# Editing an antibody Fv against a PadR domain protein

The target was a bacterial transcription regulator PadR N-terminal domain-containing protein.

Target sequence: MIKFFLLKVLYKDKESYGYKIVKRIEELSEGLCRPTESTIYPALEQLKKGGYVEVRKESAGARVKKIYALNESGRSVYRAAAKAYGEIIPLLREAIML

Starting Fv, numbered sequentially along each chain: VH: QVQLQESGPGLVKPSETLSLTCTVSGFSISGYSWHWVRQAPGKGLEWLGVIHGGVPPDYNTPFTSRLTISVDTSKNQFSLKLSSVTAADTAVYYCARNDDGGLGHWGQGTLVTVSS VL: EIVLTQSPDFQSVTPKEKVTITCRASQSVRWSLHWYQQKPDQSPKLLIKHANELASGIPSRFSGSGSGTDFTLTINSLEAEDAATYYCQQSFYFPYTFGQGTKLEIK

Here is the predicted structure of the unmutated complex.
């Protein structure tokens, strides 16, 4: 769930960082999903370990800023997940009406 | 400790199907991307494709019509089938797991020779 | 497809010297560039990930640098055990591609 929005943000924006990702998730979910940076970092780490997200560190004096981007595996997984959600949403609506 | 082991026939006749299995031990196959890479004798490394948990695989372009990668989570295995082989498919075949951006765990490799 | 061109193809070097291997991509792969070491009859071994991040268990004499199209692997003080073939690999676009390899020999 949070991982899908992370993939979506990075797919649309090409690259991003913690604070900006949080804002973009809130925007893309129309306010329904309002994660914090501490909420998204475990999920980003899982996507990185899985081989879908790559990270560049930038130093600005004593601070380190992490820039995230999808590699092609991450973009491929996002496209597949987006397609699957588009196919399953009508079925879920029918199930809820029961 | 993650370990990968390729298995399958070492000799395949031309026009037949090359079939290999990678057995993963010490770790669940879920949550990672799993790759096949080959190396013809004396040549460089060639990426064949990847399978992700729960989504269709992606293949290197020349192989899209001949290559099938699949996963069997109950056996903690993933497999490669390459149809219509020729002598050009003679290579050492490696399975590998993506670790944090790179291919950090590799099987020992298995030589497959395509010959009459 | 992204072509990765390594330089040199072959290098014979004296122990304790600094070795530099380059990898140039035909188009930007950002930081999605990784380095591998392969000894004869062995599987490749990941050395550097994301252009400059040392993989677990790799000696600190190995380092990587670069981004975009130009990348470098450096071995600061060559050991005899470092004789191997080195490959760069990109993961930014499908198909994933490897460089042609750089063979290092001692002496």
């Amino acid at each position: 769930m949070i991982k899908f929005f992370l993939l979506k943000v990075l797919y649309k924006d090409k690259e991003s960082y913690g604070y900006k990702i949080v804002k973009r998730i809130e925007e893309l979910s129309e306010g329904l999903c309002r994660p914090t940076e501490s909420t998204i970092y475990p999920a980003l780490e899982q996507l990185k370990k899985g081989g879908y997200v790559e990270v560049r560190k930038e130093s600005a004096g004593a601070r380190v800023k992490k820039i995230y981007a999808l590699n092609e595996s991450g973009r491929s997984v996002y496209r597949a997940a987006a397609k699957a959600y588009g196919e399953i949403i009508p079925l879920l609506r029918e199930a809820i009406m029961l | 400790q993650v370990q990968l082991q390729e298995s399958g026939p070492g000799l395949v006749k031309p026009s037949e199907t090359l079939s290999l299995t990678c057995t993963v031990s010490g770790f669940s196959i879920s949550g990672y991307s799993w790759h096949w890479v080959r190396q013809a004798p004396g040549k460089g490394l060639e990426w064949l494709g990847v399978i992700h948990g729960g989504v269709p695989p992606d293949y290197n372009t020349p192989f899209t019509s001949r290559l099938t990668i699949s996963v069997d989570t109950s056996k903690n295995q993933f497999s490669l089938k390459l149809s219509s082989v020729t002598a050009a498919d003679t290579a050492v075949y490696y399975c590998a797991r993506n670790d944090d951006g790179g291919l950090g765990h590799w099987g020992q490799g298995t030589l497959v020779t395509v010959s009459s | 497809e992204i072509v990765l061109t390594q330089s040199p193809d072959f290098q014979s070097v004296t122990p304790k010297e600094k070795v530099t291997i380059t990898c140039r991509a035909s188009q930007s792969v950002r930081w999605s560039l990784h380095w591998y070491q392969q000894k004869p009859d062995q599987s490749p071994k990941l050395l550097i990930k994301h252009a400059n991040e040392l993989a677990s268990g790799i000696p600190s004499r190995f380092s990587g640098s670069g981004s975009g199209t130009d990348f470098t692997l450096t071995i600061n003080s060559l050991e005899a055990e470092d004789a191997a073939t080195y490959y760069c690999q990109q993961s930014f676009y499908f198909p994933y591609t490897f460089g042609q390899g750089t063979k290092l020999e001692i002496k």

All structures and binding effects described here were predicted by computation, not measured.

## Heavy CDR-H2 beside target Tyr52

The first round tried heavy G53P, which the model estimated to diminish binding relative to the starting design. Heavy Gly53 had only grazed target Tyr52, and with proline there the Fv could not be placed reliably on the target. With so little contact to lose, the likelier cause was the backbone: glycine can adopt angles that the proline ring forbids, and the loop may have needed them.

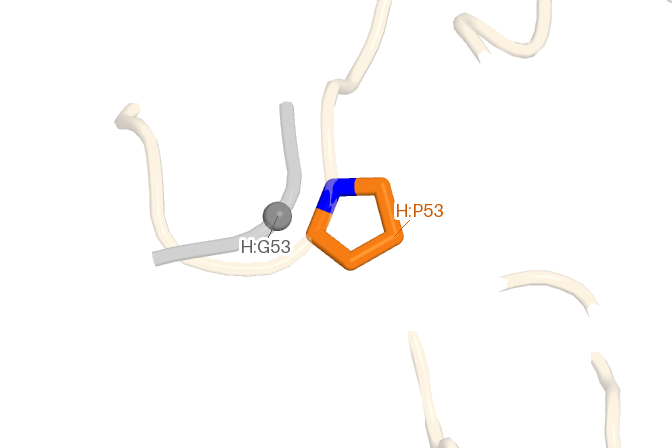
Heavy G53P, with the old side chain in gray and the new in orange; target residues are blue in the close-ups, though none is near enough to appear here. Each close-up shows one of several predicted models, with close polar atoms joined by dashes; the discussion ignores those that don't recur across predictions.

Heavy H52I, one position earlier, weakened the modelled interface. Heavy His52 had rested against target Tyr52, Ser73 and Val77, where a loop meets a helix, and the isoleucine variant gave no dependable complex. Isoleucine might suit the valine, but it offers neither a flat ring to the tyrosine nor a polar group to the serine.

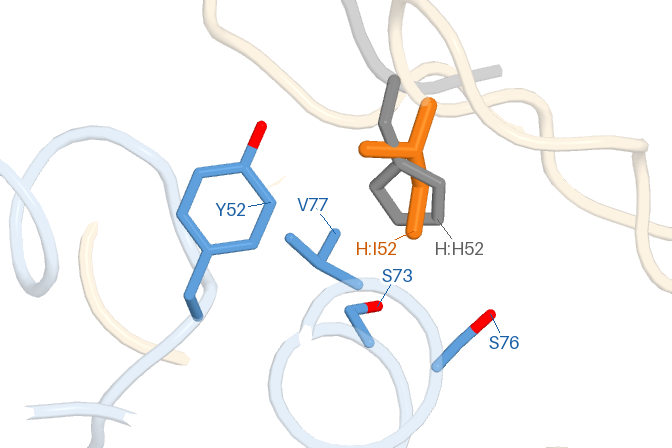
Heavy H52I with target Tyr52, Ser73, Ser76 and Val77.

## The light chain facing target Arg75 and Glu54

Applied to this binder, light F92K was predicted to be detrimental. Light Phe92, in CDR-L3, had hydrogen-bonded to target Arg75 through its backbone. Lysine could in principle keep that bond, but its binding mode was too uncertain to tell. Losing the ring, or bringing a positive charge near the arginine, could have been responsible.

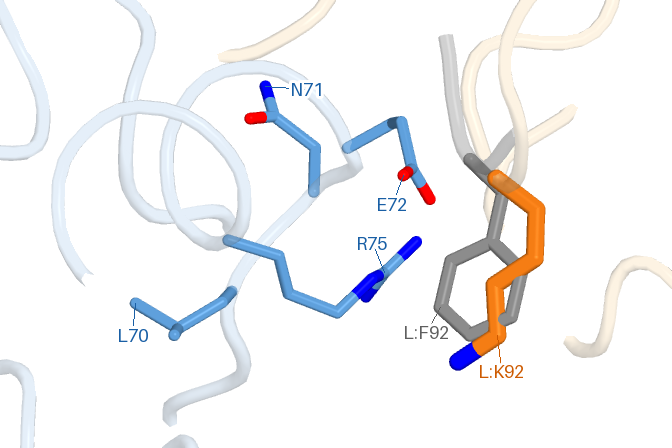
Light F92K with target Leu70, Asn71, Glu72 and Arg75.

With light H50D, predicted binding was about on par with the running best, and the edit was not kept. Light His50, in CDR-L2, had lain against target Glu54. Aspartate held that contact but put two negative charges close together, while heavy Ser33 gained packing against target Tyr52. The gain may have offset the repulsion.

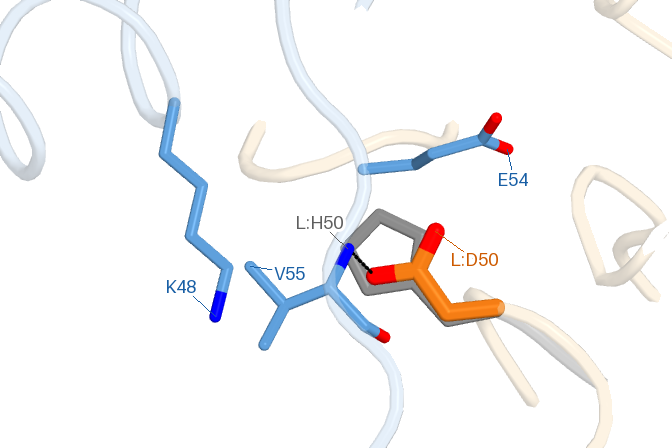
Light H50D with target Lys48, Glu54 and Val55.

Incorporating light F92R reduced the expected affinity. No trustworthy arrangement emerged, so the fate of the backbone bond to target Arg75 was again unknown. Arginine has a flat end group that can stack somewhat like a ring, yet it too failed to stand in for phenylalanine.

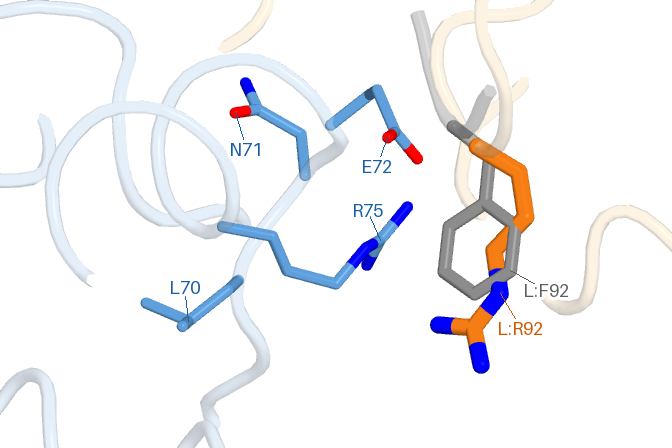
Light F92R with target Leu70, Asn71, Glu72 and Arg75.

## Heavy CDR-H2 and CDR-H1 along the target helices

With heavy H52T, computed binding deteriorated against the running best. The model could not settle on a complex in which to check the histidine's former contacts with target Tyr52, Ser73 and Val77. Threonine is polar where isoleucine is not, so a hydrogen-bonding group alone appeared insufficient.

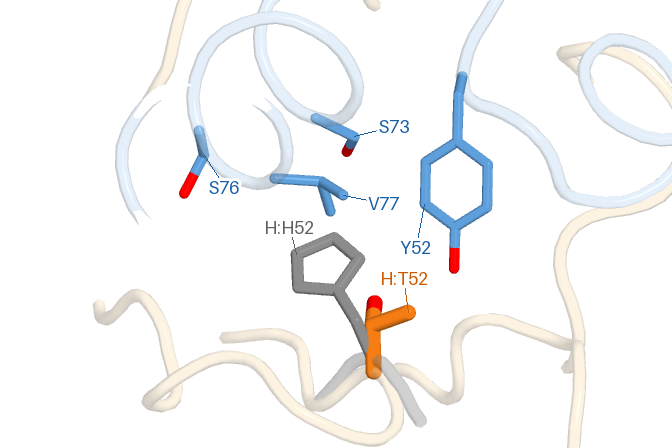
Heavy H52T laid onto the earlier design's pose, with target Tyr52, Ser73, Ser76 and Val77.

The model estimated that heavy D58N diminished binding. Heavy Asp58 had formed a hydrogen bond with target Ser76, and the asparagine variant could not be positioned with confidence. The two side chains are nearly the same size, but a carboxylate accepts hydrogen bonds more strongly than an amide, which may have mattered opposite a serine hydroxyl.

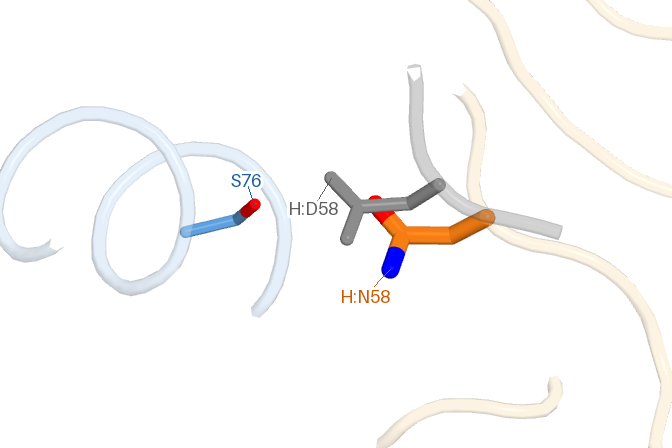
Heavy D58N with target Ser76.

Heavy H52V weakened the interface, according to the model, and left no reliable geometry to compare with the histidine's packing. Isoleucine, threonine and valine all branch close to the backbone and all lack a ring. Together they suggested that the surface formed by target Tyr52, Ser73 and Val77 preferred the flat shape and reach of histidine.

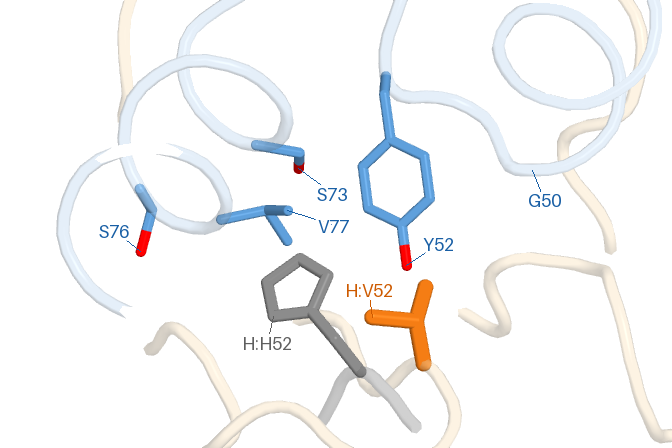
Heavy H52V with target Gly50, Tyr52, Ser73, Ser76 and Val77.

In CDR-H1, heavy G31T was predicted to harm binding. Heavy Gly31 had just brushed target Gly50, and the variant's placement was uncertain. Threonine may have crowded the approach or strained the loop, but the contacts did not say. The starting design remained the running best.

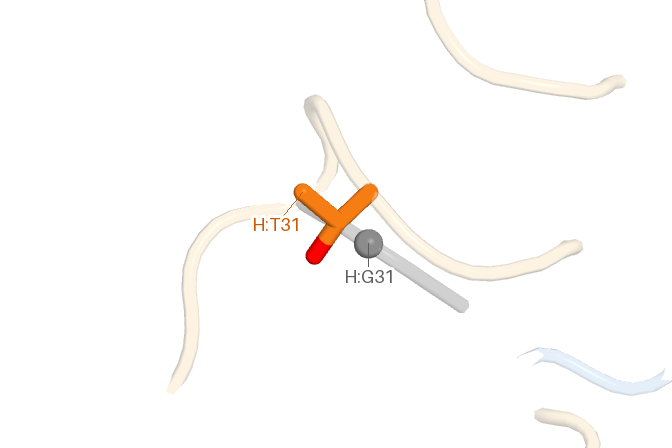
Heavy G31T, with no target residue near enough to draw.

## Light CDR-L1 and CDR-L3 across the strand and helix

Light W31F gave a binder predicted to be tighter, and it became the running best. Light Trp31 had spread over target Glu54, Val55, Arg56, Ile67 and Ala69 and hydrogen-bonded to the Val55 backbone. Phenylalanine leaned only on target Arg56, while its own backbone bonded to target Glu54.

The neighbors changed too. Light Ser32 gained a backbone hydrogen bond to target Glu54, light Ser91 lost its bond to that residue, and light Phe92 came to rest on target Glu54 and Asn71. The smaller ring plausibly let the loop settle around the glutamate, whose carboxylate is a good partner for backbone amides.

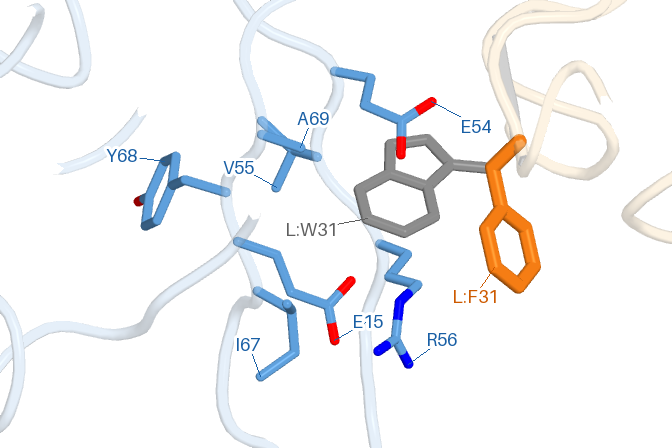
Light W31F with target residues including Glu54, Val55, Arg56, Ile67 and Ala69.

Adding light Y96Q boosted the predicted affinity, and it was carried forward with light W31F. Light Tyr96 had hydrogen-bonded to target Ser73, which glutamine scarcely reached, and heavy Ser33 lost its bond to the backbone of target Gly50. These losses did not explain the improvement. Removing a bulky ring from near the junction of the heavy and light domains may have eased the fit.

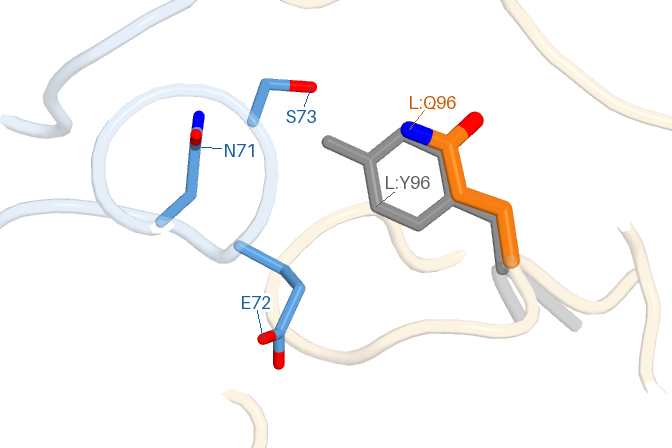
Light Y96Q with target Asn71, Glu72 and Ser73.

With light F92T, modelled binding deteriorated sharply. By this round light Phe92 lay against target Glu54 and Asn71, and its backbone bonded to target Arg75 and to the backbone of target Glu72. Threonine kept those bonds but lost the packing, and light Phe31 lost its backbone bond to target Glu54. New bonds from heavy Asn98 to the backbones of target Lys49 and Gly50 did not compensate. Since neutral threonine fared badly as well as lysine and arginine, loss of the ring was the simplest shared explanation.

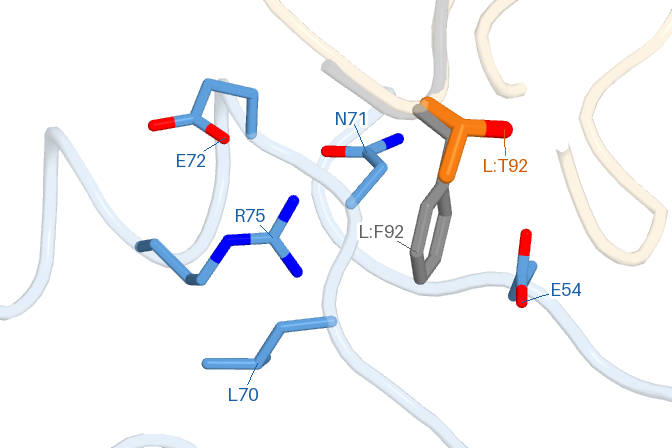
Light F92T with target Glu54, Leu70, Asn71, Glu72 and Arg75.

## The edge of heavy CDR-H2 and the base of CDR-H1

The model estimated that heavy P56K left binding essentially unchanged, and it was not retained. Heavy Pro56 had made glancing contact with target Ala80. Lysine lay along target Ser76 and Ala80, but heavy Val55 lost its own contact with that alanine, which looked like an even trade.

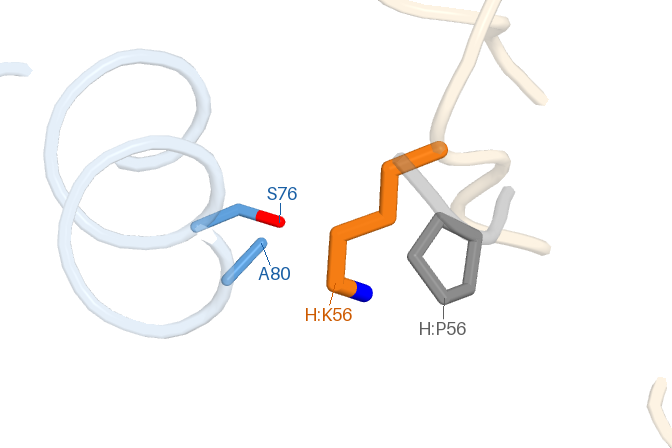
Heavy P56K with target Ser76 and Ala80.

Heavy W34V strengthened the modelled interface and joined the running best. Neither tryptophan nor valine made a lasting contact with the target. Elsewhere, heavy Asn98 gained a hydrogen bond to the backbone of target Lys49, and light His50 regained packing on target Glu54. Heavy Asp100 gave up its packing and backbone bond with target Lys49, and light Glu53 lost a salt bridge to target Lys48. The effect was presumably indirect, with a smaller side chain under the loops changing how they sat.

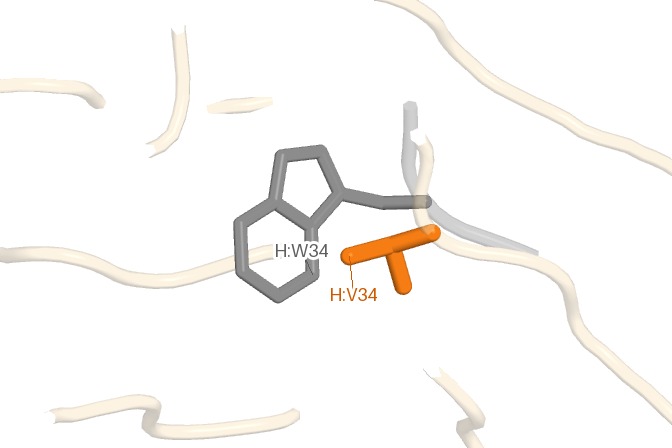
Heavy W34V, with no target residue near enough to draw.

## The loops around target Glu54 and Lys48

Applied to the running best, light S91K was predicted to be strongly detrimental. Serine and lysine alike only skimmed target Asn71 and Glu72, so the local contacts explained little. Farther off, light Arg30 lost a salt bridge to target Glu54, although it also escaped the like charge of target Arg56, and heavy Asp100 came close to the negative target Glu45. The long, charged side chain may have shifted the Fv into poorer charge pairing.

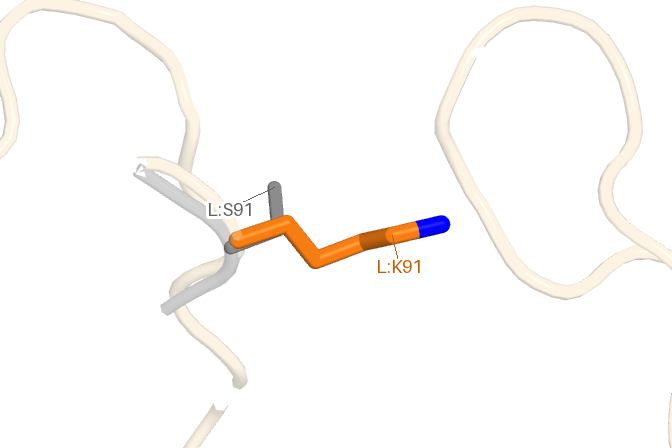
Light S91K, with no target residue near enough to draw.

Heavy D100Q, in CDR-H3, gave a binder predicted to be looser than the running best. Heavy Asp100 had both packed against target Lys48 and formed a salt bridge with it. Glutamine touched target Lys48 and Lys49 but had no charge to offer, suggesting that the ion pair was worth more than the added contact.

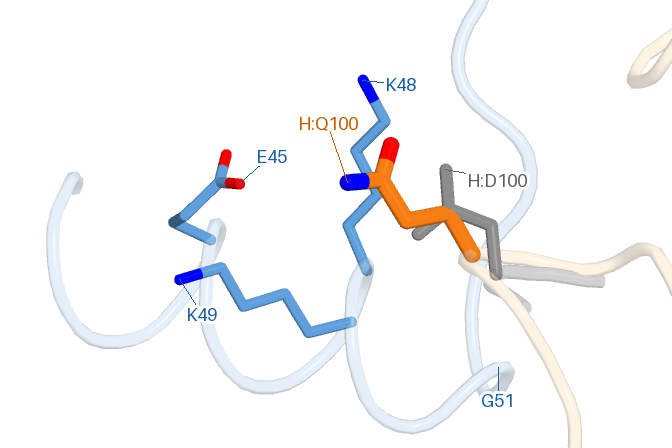
Heavy D100Q with target Glu45, Lys48, Lys49 and Gly51.

Incorporating light S32R greatly reduced the expected affinity. Light Ser32 had held target Glu54 through both its backbone and its hydroxyl, and the arginine variant yielded no credible complex. Arginine complements glutamate in charge, but it was probably too large for a place where serine already reached.

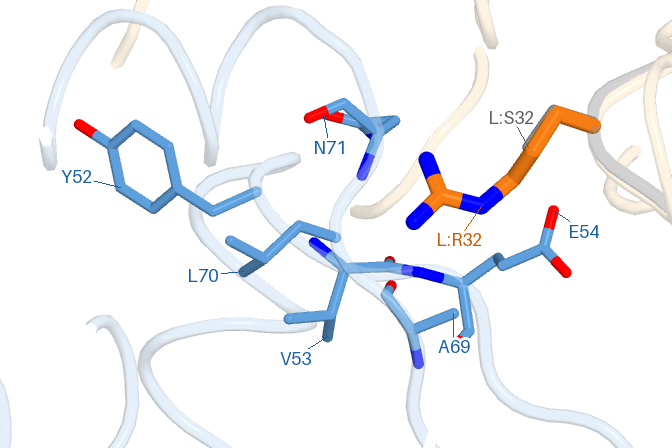
Light S32R laid onto the earlier design's pose, with target Tyr52, Val53, Glu54, Ala69, Leu70 and Asn71.

## The whole interface

The best design overall carried light W31F + light Y96Q + heavy W34V. It was predicted to bind far better than the start, with moderate confidence in the modelled interface.

Final Fv: VH: QVQLQESGPGLVKPSETLSLTCTVSGFSISGYSVHWVRQAPGKGLEWLGVIHGGVPPDYNTPFTSRLTISVDTSKNQFSLKLSSVTAADTAVYYCARNDDGGLGHWGQGTLVTVSS VL: EIVLTQSPDFQSVTPKEKVTITCRASQSVRFSLHWYQQKPDQSPKLLIKHANELASGIPSRFSGSGSGTDFTLTINSLEAEDAATYYCQQSFYFPQTFGQGTKLEIK

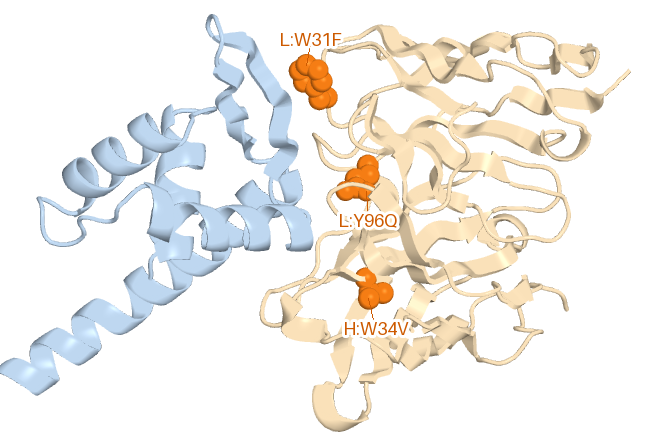
The final complex, with the target in pale blue, the binder in pale orange and side chains that differ from the start as orange spheres.

The predictions favored a light chain gathered around target Glu54. That meant phenylalanine rather than tryptophan at light 31, resting on target Arg56, a small hydrogen-bonding serine at light 32, and an aromatic ring at light 92 against target Glu54 and Asn71. Light Arg30 added salt bridges to target Glu15 and Glu54, and light Phe94 covered target Glu72 and Ser73, though neither position was varied.

On the heavy chain, they favored the flat, polar His52 against target Tyr52 and Ser73, a carboxylate at position 58 for target Ser76, and another at position 100 for target Lys48. Smaller residues in place of aromatics scored well at heavy 34 and light 96, with little or no direct contact, while light 50 and heavy 56 each tolerated the edit tried.

They disfavored branched replacements for heavy His52, neutral amides in place of the contacting aspartates, loss of the ring at light 92, and long positive side chains at light 32 or 91. The glycines at heavy 31 and 53 also appeared best left alone, however little of the target they touched.